# Changing a nanobody against the toxin RelE

The target is the bacterial addiction module toxin RelE: MYELRYSNQFKRQYKKLRCSGRKRIVNELSAVVSLLAKGAVLPDKYHNHKLTGDLKNCWECHIAPDWLLFYKIYGDIVVLELVAMGSHGNLFK

The starting nanobody, numbered sequentially along its chain: QVQLVESGGGLVQAGGSLRLSCTASGYISSFDLMAWYRQAPGKERELVAAITSENTTVYADSVKGRFTISRDNTKNTVSLQMDSLKPEDTAVYYCNALRVSEDDMPLTDFWGQGTQVTVSS

All structures and outcomes here come from computer prediction, not from laboratory measurement.

## Round 1: Thr57Tyr + Val58Ile

Thr57Tyr + Val58Ile, both in the binder's CDR2, is predicted to bind far worse than the starting design, which remains the parent. In the parent, Thr57 only grazes the target's Pro43, while Val58 rests against Leu35 and Pro43. The variant has no reliable pose. Extra bulk may be the trouble, but neither change can be singled out.

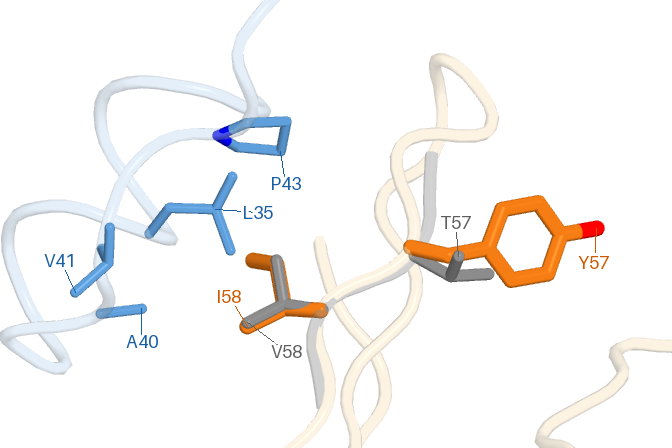
Thr57Tyr + Val58Ile laid onto the parent's pose, with old side chains gray, new ones orange, and target residues Leu35, Ala40, Val41 and Pro43 blue. The close-ups each come from a single predicted structure, whose polar contacts are dashed; a bond that most other predictions lack is treated as absent in the text.

## Round 2: Met105Leu

Met105Leu in CDR3 is expected to reduce affinity. The methionine lies against the target's Tyr6, Phe10, Tyr14 and Val33, and its backbone hydrogen bonds to Tyr6. With leucine, the binder's placement becomes uncertain. Both residues are hydrophobic, so perhaps a flexible, unbranched chain reaches this aromatic patch more easily from here.

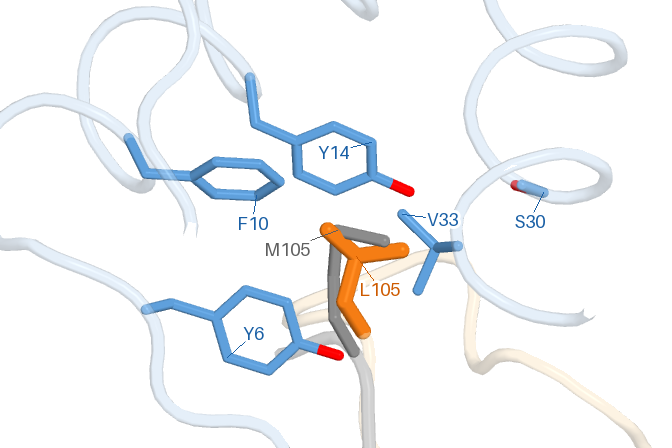
Met105Leu near target residues Tyr6, Phe10, Tyr14 and Val33.

## Round 3: Thr56Val

Thr56Val in CDR2 is expected to hurt badly. The threonine sits against the target's Pro43 and Lys45 and hydrogen bonds to Lys45, whereas the valine variant cannot be placed with confidence. Valine has nearly the same shape but no hydroxyl, which suggests that the hydrogen bond matters.

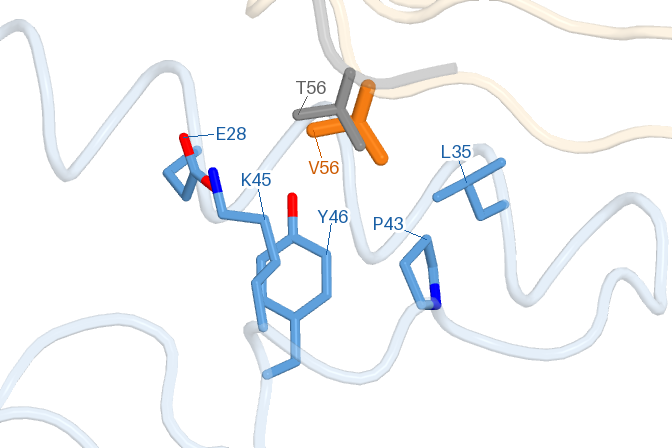
Thr56Val beside target residues Pro43, Lys45 and Tyr46.

## Round 4: Thr56Tyr

Thr56Tyr is also far inferior by the score, with no dependable pose. Tyrosine has a hydroxyl, but at the far end of a ring, so it probably cannot reproduce threonine's close fit to the target's Pro43 and Lys45.

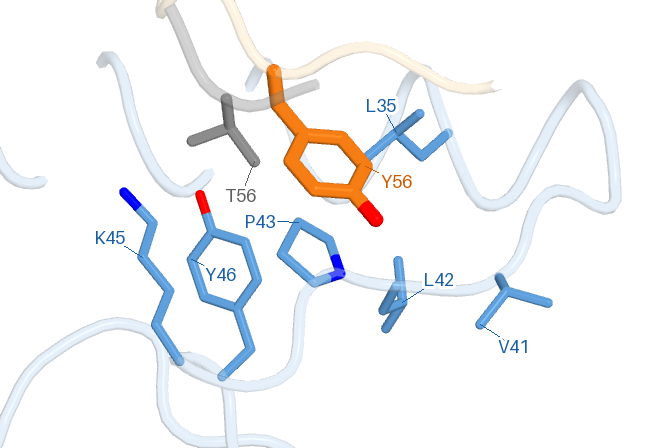
Thr56Tyr with target residues Val41, Pro43, Lys45 and Tyr46.

## Round 5: Leu107Gly

Leu107Gly in CDR3 is expected to reduce affinity sharply. The leucine makes a hydrophobic contact with Leu4 on a target strand, and without it no convincing complex emerges. Glycine removes the side chain and loosens the backbone, and either could be costly.

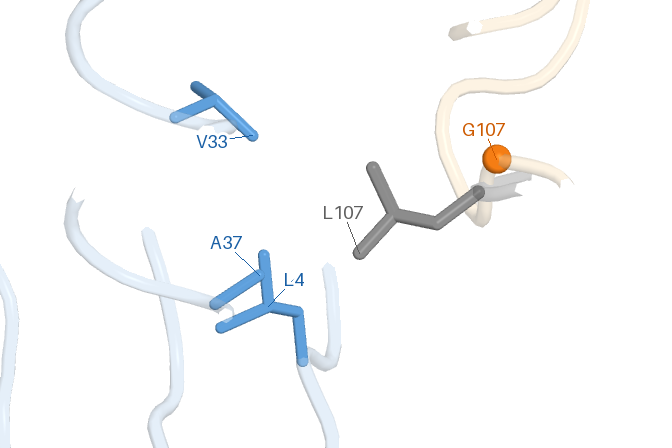
Leu107Gly near target residues Leu4, Val33 and Ala37.

## Round 6: Thr56Phe

Thr56Phe is predicted to bind much worse, and its pose is unresolved. Phenylalanine adds bulk beside the target's Pro43 and has no side-chain group to hydrogen bond to Lys45, combining the likely drawbacks of tyrosine and valine.

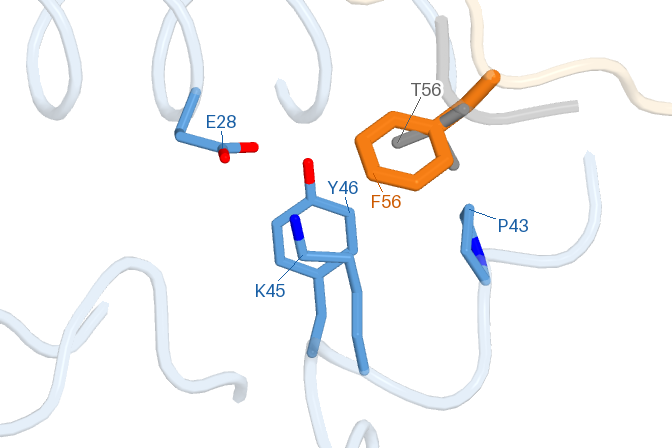
Thr56Phe beside target residues Pro43, Lys45 and Tyr46.

## Round 7: Thr57Val

Thr57Val is inferior by the score and leaves the pose in doubt. The binder's Thr57 only brushes the target's Pro43, so its contacts do not explain the loss. It may instead help shape CDR2.

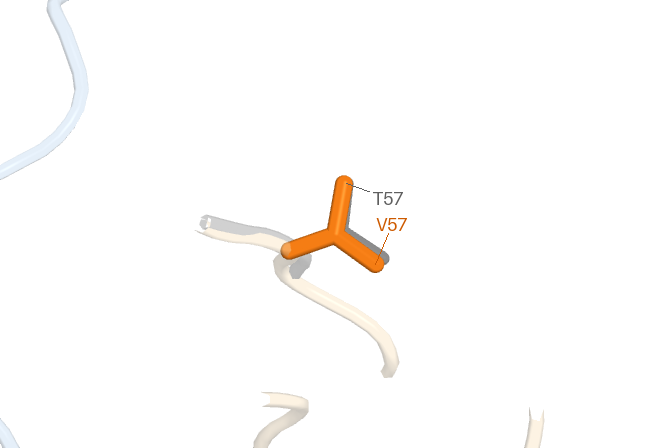
Thr57Val, with no target residue close enough to be drawn.

## Round 8: Ser53His + Leu107Gly

Ser53His in CDR2, together with Leu107Gly, is expected to hurt severely. In the parent, Ser53 hardly reaches the target's Asn27 and Leu107 leans on Leu4, but the variant has no trustworthy pose. Leu107Gly alone already brings a large loss, so this says little about the histidine.

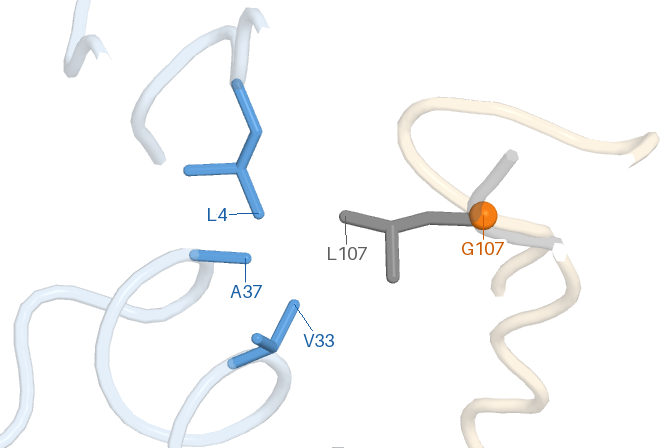
Leu107Gly in the variant laid onto the parent's pose, with target residues Leu4, Val33 and Ala37.

## Round 9: Asp32Glu

Asp32Glu in CDR1 is predicted to bind worse. The aspartate rests on Ser30 in a target helix, while the longer glutamate only skims Ser30 and Ser34. The binder's Met105 picks up a contact with Ser30, but lengthening the acid brings no new hydrogen bond or salt bridge.

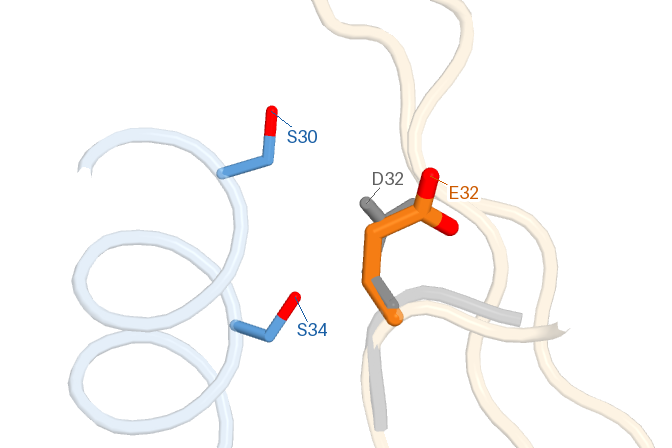
Asp32Glu beside target residues Ser30 and Ser34.

## Round 10: Thr52Ser + Leu98Phe

For Thr52Ser in CDR2 plus Leu98Phe in CDR3, predicted binding is far worse. Both original residues lie along one target helix, Thr52 on Ala31 and Leu35, and Leu98 on Ser34 and Lys38. The variant's pose is unreliable, and the lost methyl group, the added ring or both could be responsible.

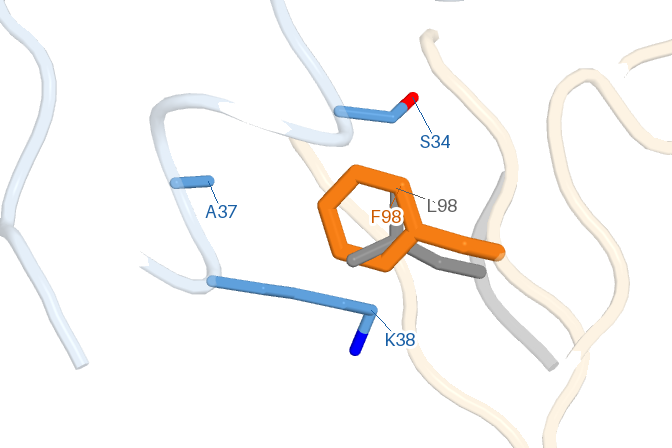
Leu98Phe near target residues Ser34, Ala37 and Lys38.

## Round 11: Thr56Asn

Thr56Asn is expected to reduce affinity greatly, and it too gives no credible pose. An amide can hydrogen bond, so polarity alone seems insufficient. Taken together, the four replacements suggest that the target's Pro43 and Lys45 suit a compact side chain with a hydroxyl close to the backbone.

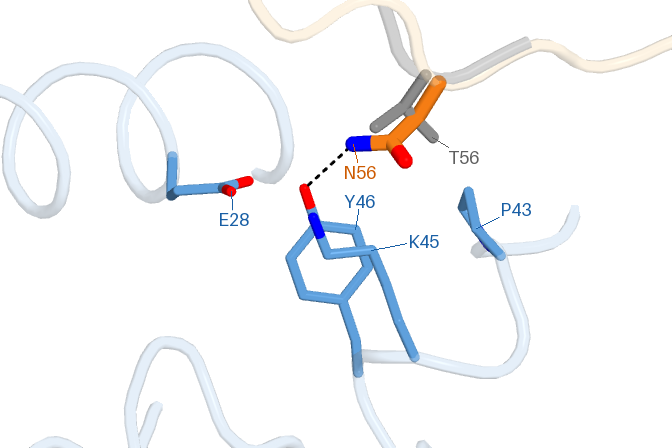
Thr56Asn beside target residues Pro43, Lys45 and Tyr46.

## Round 12: Asp32Asn

Asp32Asn is expected to enhance affinity and becomes the new parent. The contacts do not show why: aspartate rests on the target's Ser30, while asparagine, like glutamate before it, only skims Ser30 and Ser34. One reading that fits all three residues is that this uncharged stretch of helix prefers a short, neutral neighbor.

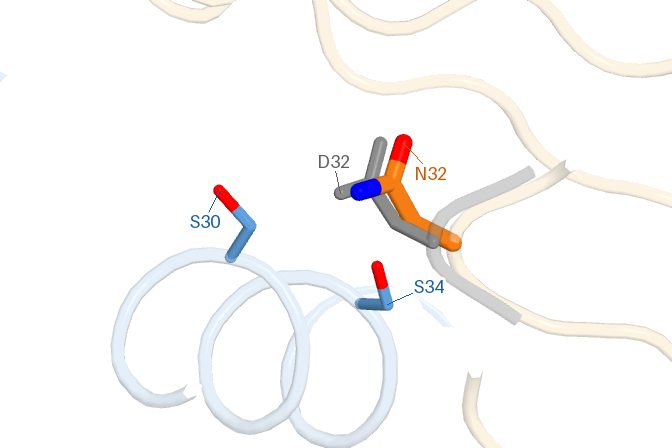
Asp32Asn beside target residues Ser30 and Ser34.

## Round 13: Asp103Glu

Asp103Glu in CDR3 is about level with the parent by the score and is not kept. Aspartate forms both a salt bridge and a backbone hydrogen bond with the target's Arg18, and glutamate retains only the backbone bond. That salt bridge therefore seems to contribute little.

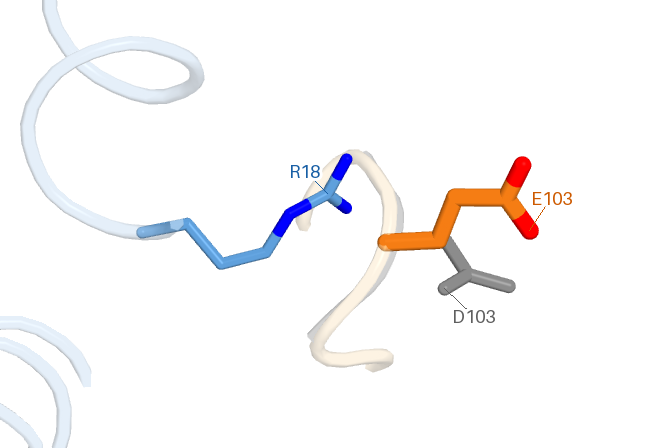
Asp103Glu next to target residue Arg18.

## Round 14: Val100Ile

Val100Ile in CDR3 is predicted to bind about as well as the parent, so valine stays. Valine has only glancing contact with the target's Ser30 and Ser34, while isoleucine settles against Val33 and Ser34. The extra carbon appears to fit, but the closer contact brings no clear benefit.

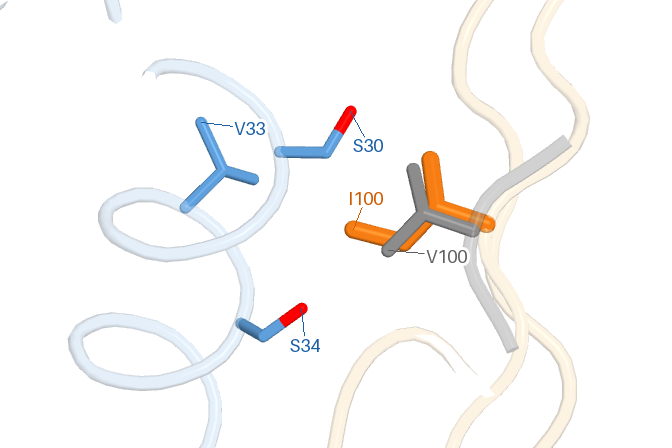
Val100Ile with target residues Ser30, Val33 and Ser34.

## Round 15: Glu102Leu

Glu102Leu in CDR3 is predicted to bind better and is carried forward. Glutamate's contacts are backbone hydrogen bonds to the target's Tyr14 and Arg18. Leucine instead nestles among Tyr6, Phe10, Tyr14, Leu29, Ser30 and Val33, a largely hydrophobic pocket that should suit it much more than a charged group.

The binder's loop also rearranges. Met105 gives up its contacts with the target's Tyr6 and Phe10, Ser101 takes over the backbone hydrogen bond to Tyr6, and Val100 now rests on Val33 and Ser34. In effect, leucine claims the patch that methionine occupied, and filling it from this position probably accounts for the gain.

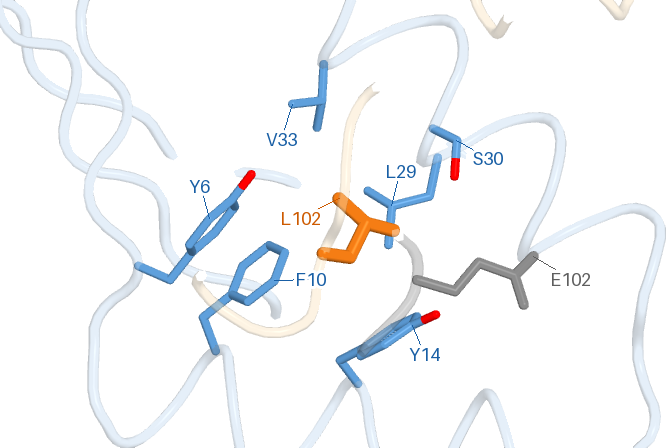
Glu102Leu, with the old binder laid onto the new pose, among target residues Tyr6, Phe10, Tyr14, Leu29, Ser30 and Val33.

## Round 16: Leu33Thr

Leu33Thr in CDR1 is far inferior by the score. Leucine spans the target's Ser34, Leu35 and Lys38. Threonine keeps touching Lys38 and hydrogen bonds to Ser34, but loses Leu35. Elsewhere, the binder's Ser101 loses its backbone bond to Tyr6, and its Asp109 loses a salt bridge to Lys38. A new hydrogen bond seems poor compensation for hydrophobic bulk that may steady the wider interface.

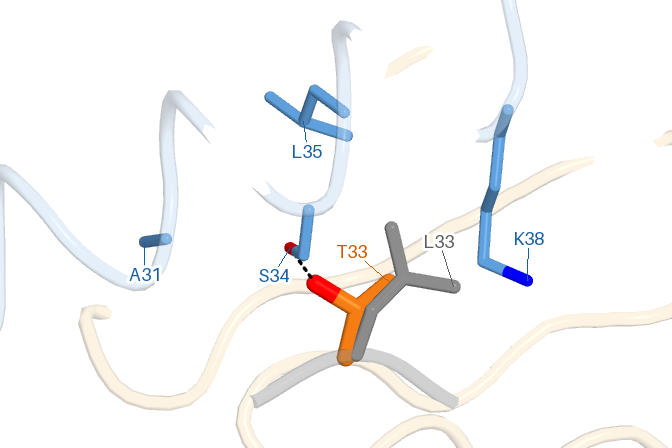
Leu33Thr beside target residues Ser34, Leu35 and Lys38.

## Round 17: Ser53His + Met105Gly

Ser53His + Met105Gly is expected to help, and both changes enter the parent. Serine has no lasting target contact, whereas histidine lies against Asn27, Ser30 and Ala31 and hydrogen bonds to Ser30 and the Asn27 backbone. The binder's Asn32 also gains a hydrogen bond to Ser30, while its Leu102 loses contact with Phe10.

Met105 has by now left the interface, and glycine makes no stable contact either, which may be why a position sensitive in round 2 can now change. The polar histidine ring looks well matched to the helix, but neither change is tested alone, so the credit belongs to the pair.

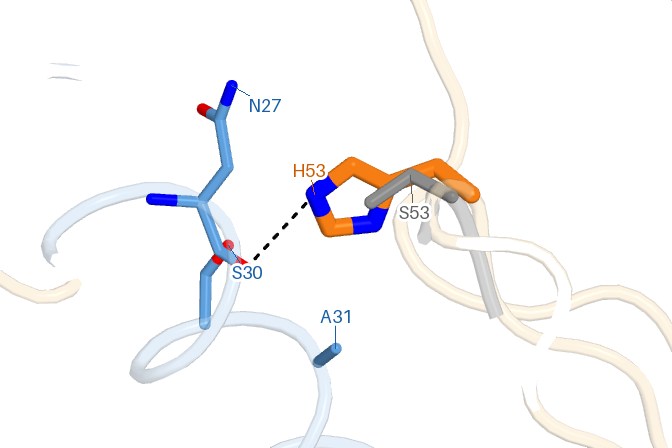
Ser53His against target residues Asn27, Ser30 and Ala31.

## Round 18: Asp104Trp

Asp104Trp in CDR3 leaves expected affinity essentially unchanged and is not adopted. Aspartate touches the target's Lys11 and forms a salt bridge with it. Tryptophan trades that charge pairing for broader contact with Tyr6, Lys11 and Tyr14, and the two effects may roughly cancel.

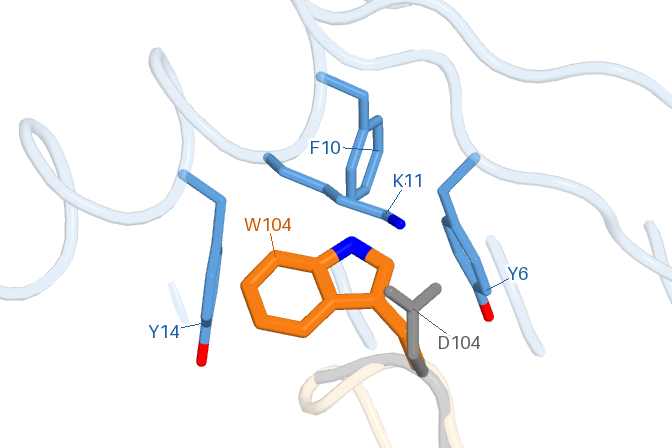
Asp104Trp near target residues Tyr6, Phe10, Lys11 and Tyr14.

## The final design

The best design comes from round 17 and carries Asp32Asn + Ser53His + Glu102Leu + Met105Gly. It is predicted to bind far better than the start, with a confidently modelled interface.

Its sequence is: QVQLVESGGGLVQAGGSLRLSCTASGYISSFNLMAWYRQAPGKERELVAAITHENTTVYADSVKGRFTISRDNTKNTVSLQMDSLKPEDTAVYYCNALRVSLDDGPLTDFWGQGTQVTVSS

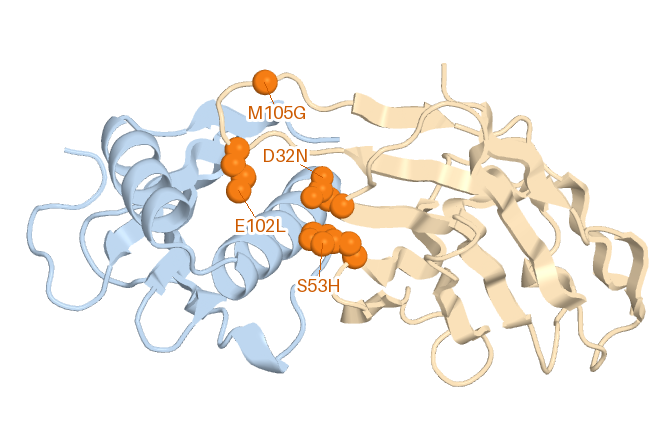
The final complex, with the target pale blue, the binder pale orange and the side chains that differ from the start as orange spheres.

## What RelE wants from a binder

The predictions favor hydrophobic side chains at three places: binder Leu102 in the pocket formed by the target's Tyr6, Tyr14, Leu29 and Val33, binder Leu33 over Ser34, Leu35 and Lys38, and binder Leu107 against Met1, Leu4 and Ala37. The binder's Thr52, Val58 and Leu98 add packing along the same helix as Leu33, though none is tested alone.

Among polar groups, the predictions favor a neutral Asn32 and, in combination with Gly105, His53, both hydrogen bonding to the target's Ser30. They strongly favor threonine at binder position 56, which bonds to the target's Lys45 and Tyr46. The binder's Asn96 and Asp109 engage Lys38, but their importance is untested. Binder positions 100, 103 and 104 each tolerate the one alternative tried.

By these predictions, the things to avoid are acidic residues at binder positions 32 and 102, shrinking Leu33 or Leu107, and replacing Thr56 or its neighbor Thr57, even with a residue of similar shape.